Client: My target is a YCII-related domain-containing protein from Aspergillaceae, possibly just one domain of it, and I have an 81-residue minibinder.

Target sequence: MSSAPAKREFLCILPDKPGAQAKRLEVRPNHLEGVKPLVASGAIVAGGAMLNAHPADGETPSFKGSMMLAVAENEAQVLELLSKDIYTVSGVWDLENAQIIPFKSAVREAL

Starting binder: SKEDEELEEDIRASLRALVILLRKNGVSKELAYKVAKELAEKAKKDMKSGLSNEEVLEKLKEYKKEAKETVEKIQGYKIPQ

Where does it sit?

Consultant: Its first helix lies along target helix residues L79, E80, S83 and K84 and reaches loop residues L95, E96 and A98. The structures and outcomes here are all computed, not measured. Each candidate changes the best binder so far, called the parent.

Client: Evaluate A17N with K64L: better binder, worse binder, or equivalent?

Consultant: Much worse, as predicted, with no reliable pose. Binder A17 rests against target L79 and E80, while K64, in the third helix, only grazes E80. Asparagine may crowd the alanine's space, but the two changes can't be separated.

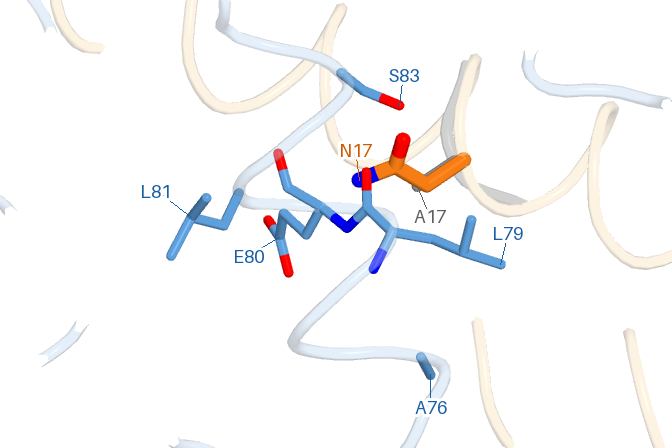
A17N overlaid on the parent's pose near target L79, E80 and S83, with the old side chain gray, the new one orange and target residues blue. Only one of the repeated predictions is pictured each time, with dashes for its possible hydrogen bonds; the discussion ignores those that don't recur across predictions.

Client: After K24Q, does the binder bind more or less avidly?

Consultant: Less avidly, the prediction says. Glutamine keeps the lysine's hydrogen bond to the backbone of target A98, but both it and binder R23 stop packing against target E96. That acidic neighbor may prefer a long, positive side chain.

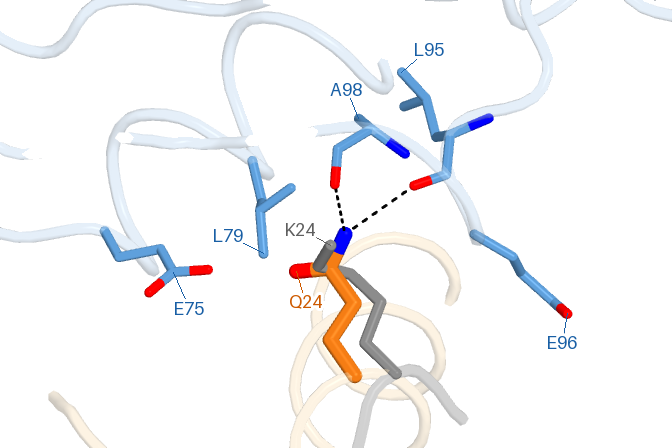
K24Q beside target E96 and A98.

Client: Would I20E disrupt binding?

Consultant: Yes, severely in the model, which finds no convincing pose. Binder I20 lies against target L79 and L95, and burying a charge between leucines is probably costly.

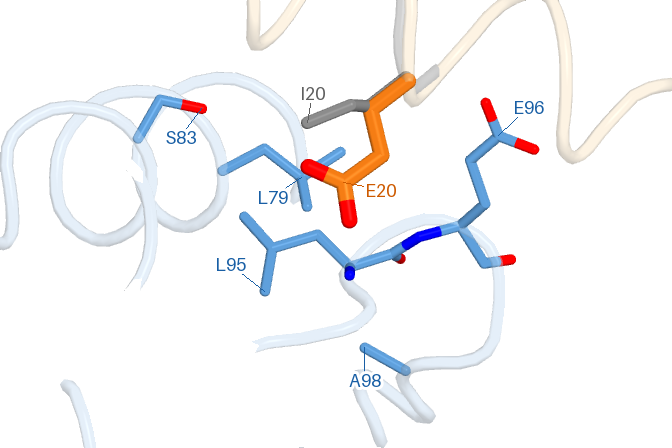
I20E overlaid on the parent's pose near target L79 and L95.

Client: So if I introduce S14Y and K24R, does binding go down?

Consultant: No, predicted binding holds steady. Tyrosine trades serine's hydrogen bond to target E80 for packing. Arginine keeps the lysine's contacts and adds a salt bridge to target E75, packing with L79 and I100, and a hydrogen bond to L95's backbone. The extra contacts bring no net gain, so the parent stays.

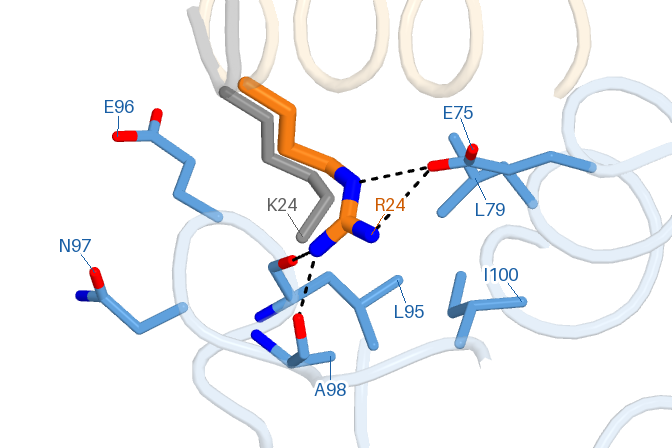
K24R among target E75, L79, L95, E96, A98 and I100.

Client: Is the effect of R16K with A17G on affinity positive, negative, or null?

Consultant: Strongly negative in the prediction, with no dependable pose. Binder R16 lies against target S83 and hydrogen-bonds to its backbone, which the shorter lysine may not manage. Glycine removes A17's methyl group and tends to loosen helices. Either could be responsible.

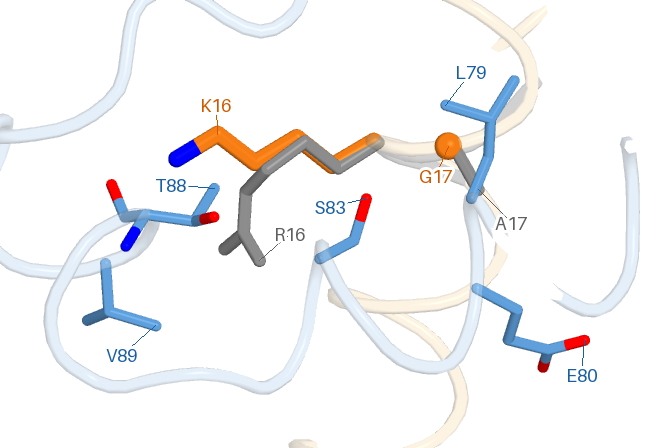
R16K and A17G overlaid on the parent's pose near target L79, E80 and S83.

Client: How does E9F rate: better, worse, or equivalent?

Consultant: A better binder, as computed. The first-helix glutamate has no stable target contact, whereas phenylalanine packs against target K84 and V89. Its ring plausibly covers the valine and the lysine's hydrocarbon stem. This candidate becomes the parent.

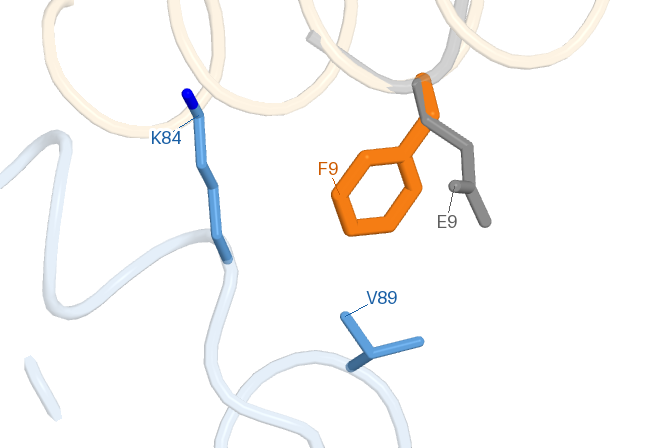
E9F beside target K84 and V89.

Client: After S14N and R23W, is binding more or less avid?

Consultant: Far less avid, by prediction. Binder position 14 only brushes target E80 either way. Tryptophan still packs on target E96 but loses arginine's salt bridge, a possible cause. New bridges from binder K29 to target E96 and binder K64 to target E80 don't compensate.

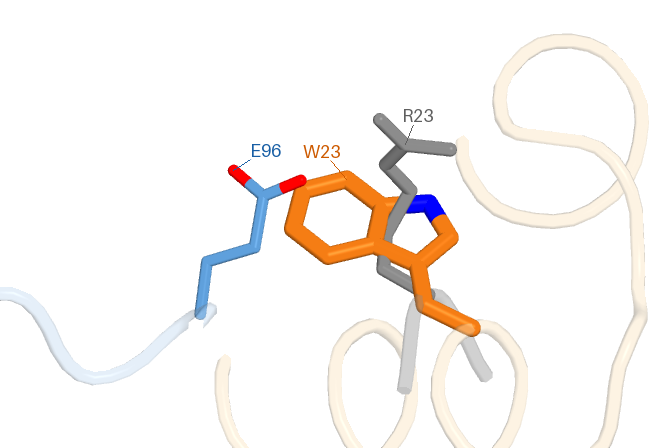
R23W beside target E96.

Client: Would D10H disrupt binding?

Consultant: Yes, the predicted disruption is large, leaving no trustworthy pose. Binder D10 forms a salt bridge with target K84. Histidine has no negative charge, which suggests that pairing helps anchor the helix.

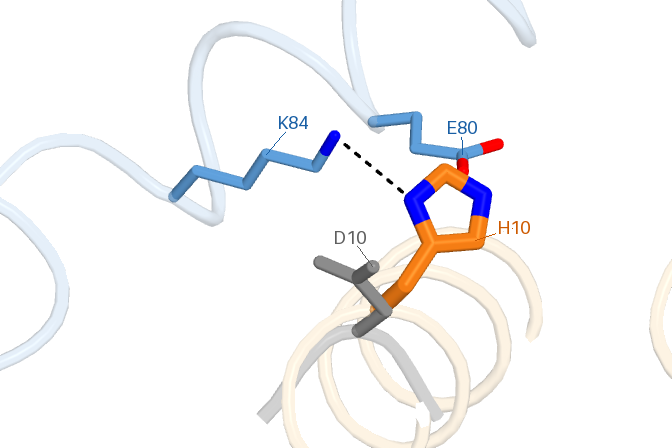
D10H near target E80 and K84.

Client: If I introduce F9M and I20P, does binding go down?

Consultant: Yes, it is expected to drop steeply, and the pose becomes uncertain. Methionine replaces the ring on target K84 and V89, while proline replaces the isoleucine on target L79 and L95. A mid-helix proline breaks backbone hydrogen bonding, making it the likelier culprit, though neither change is isolated.

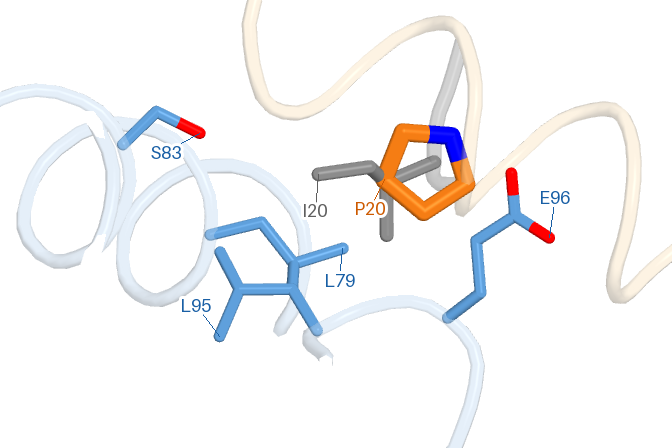
I20P overlaid on the parent's pose near target L79 and L95.

Client: Is the effect of Y33K positive, negative, or null?

Consultant: Null, as modelled. This second-helix tyrosine hardly reaches target E96, and lysine makes no lasting contact, so the position seems peripheral. Binder K64 bridges to target E80 without evident benefit. The parent stays.

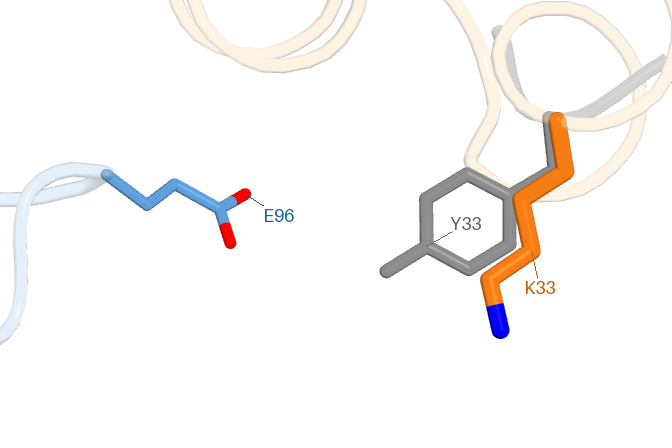
Y33K near target E96.

Client: Evaluate R16I with R23F: better, worse, or equivalent?

Consultant: Predicted to be far worse, with no credible pose. Hydrophobic side chains can't reproduce binder R16's hydrogen bond to target S83 or binder R23's salt bridge to target E96. Which loss matters more is unresolved.

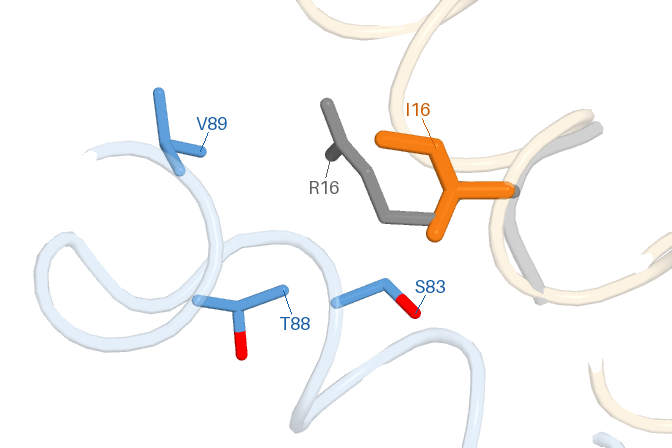
R16I near target S83, T88 and V89.

Client: After Q81H, does it bind more or less avidly?

Consultant: Apparently neither; predicted binding looks unchanged. Both residues at the binder's tail pack on target N74. The candidate adds a backbone-to-backbone hydrogen bond with target E75, plus the binder K64 bridge, yet isn't kept. Contacts from a likely flexible tail may be worth little.

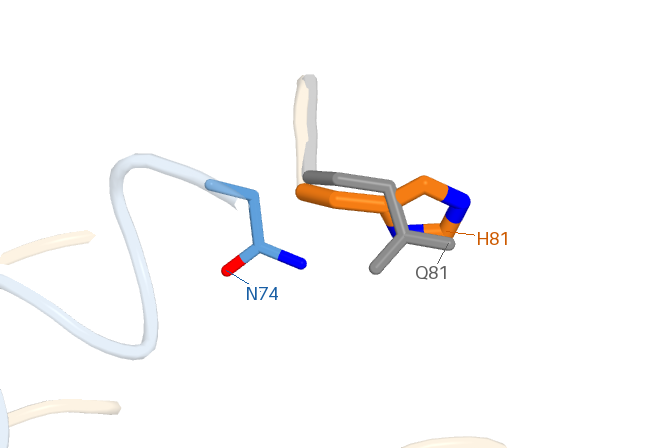
Q81H beside target N74.

Client: Would I20V with N25R disrupt binding?

Consultant: No, predicted binding is greatly enhanced. Valine keeps the hydrophobic contact with target L79 and L95 and also touches E96. Arginine forms a salt bridge with target E75, where asparagine had no regular contact. Binder K64 again pairs with target E80. The E75 bridge is a plausible contributor, but the changes share the credit, and both enter the new parent.

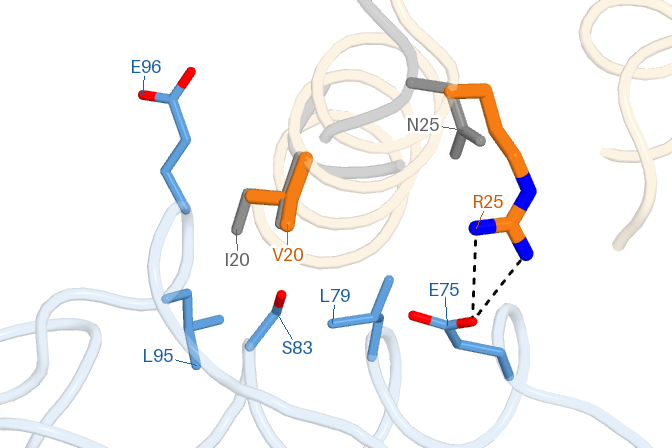
I20V and N25R among target E75, L79, L95 and E96.

Client: So if I introduce R25Y and K29L, does binding go down?

Consultant: Yes, it drops sharply in the prediction. Tyrosine reduces the salt bridge with target E75 to a hydrogen bond. Binder position 29, in the second helix, has no persistent target contact either way. That points toward the charge at 25, although K29L could act indirectly.

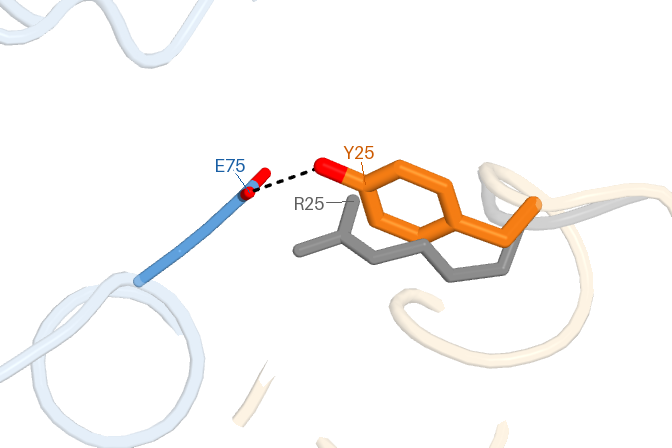
R25Y beside target E75.

Client: Is the effect of K24R with Y77I positive, negative, or null?

Consultant: Negative, as computed. Arginine keeps the hydrogen bond to target A98 and adds contacts with target E75, L79, E96 and I100. Binder loop position 77 stays off the interface. However, binder R16 loses its packing on target T88, and binder Q81 leaves target N74. A shifted fit may offset the local gains, but which change drives it is unclear.

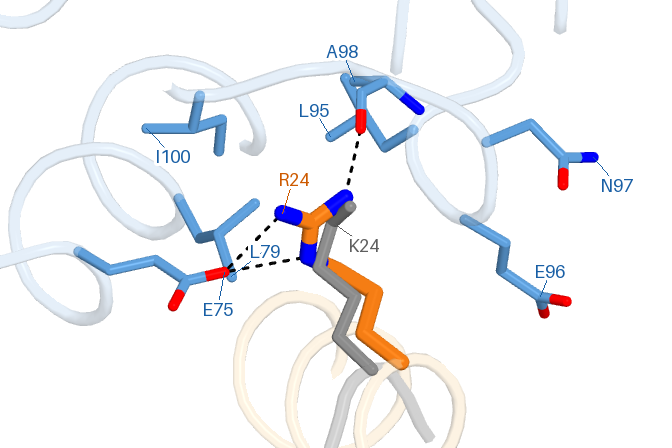
K24R among target E75, L79, E96, A98 and I100.

Client: Evaluate A17S: better, worse, or equivalent?

Consultant: A much worse binder, by prediction. Serine touches target L79 and E80 just as alanine does, so the contacts don't explain it. A buried hydroxyl or a less stable helix might. Candidates with asparagine or glycine here also fare badly, though each carries a second change.

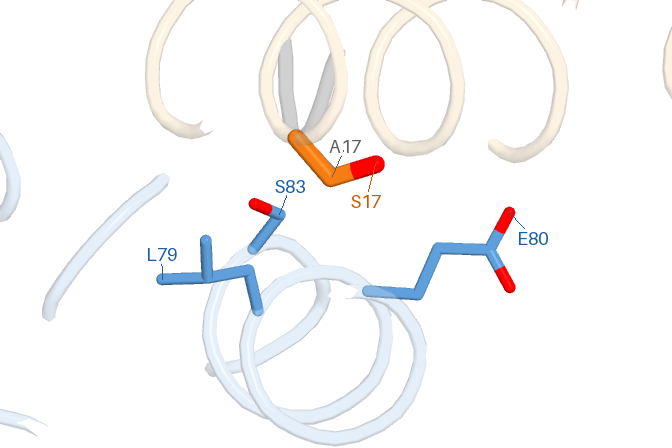
A17S beside target L79, E80 and S83.

Client: After R12E, is binding more or less avid?

Consultant: Neither, the model suggests. This first-helix position has no consistent target contact with either residue, probably why reversing its charge is tolerated. The parent stays.

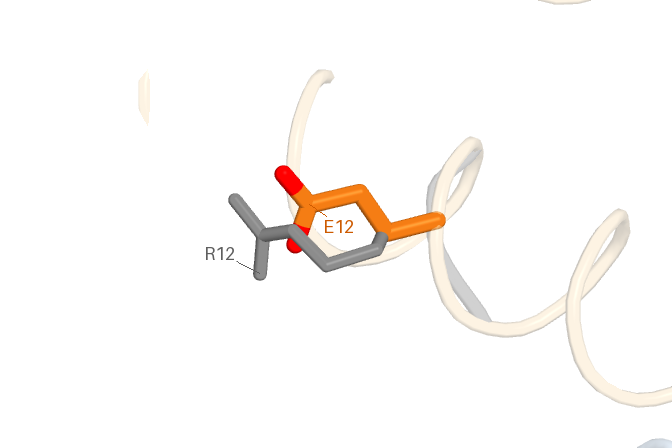
R12E, with no target residue close enough to be drawn.

Client: Which design is best overall?

Consultant: The one carrying E9F, I20V and N25R. It is predicted to bind far better than the start, with a confidently modelled interface.

Final binder: SKEDEELEFDIRASLRALVVLLRKRGVSKELAYKVAKELAEKAKKDMKSGLSNEEVLEKLKEYKKEAKETVEKIQGYKIPQ

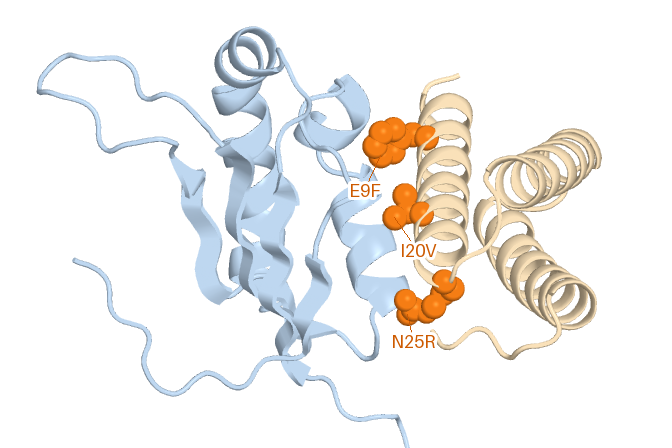
The final complex, target pale blue and binder pale orange, with side chains that differ from the start as orange spheres.

Client: What does this target want from a binder?

Consultant: The predictions favor an unbroken helix with a nonpolar center: alanine at binder 17, valine or isoleucine at 20, and L21, all against target L79. Phenylalanine at binder 9 extends the packing to target K84 and V89.

Around that center, they favor complementary charges: binder D10 for target K84, and binder R25 for target E75. Binder R16 and K24, which hydrogen-bond to the target backbone at S83 and A98, look worth keeping, though the support for R16 and R25 comes from paired changes. Binder positions 12, 33 and 81 tolerate the substitutions tried.

The predictions argue against polar residues at binder 17, glutamate or proline at 20, losing the acid at 10, and swapping interface arginines for uncharged bulk. Extra contacts alone don't guarantee better predicted binding.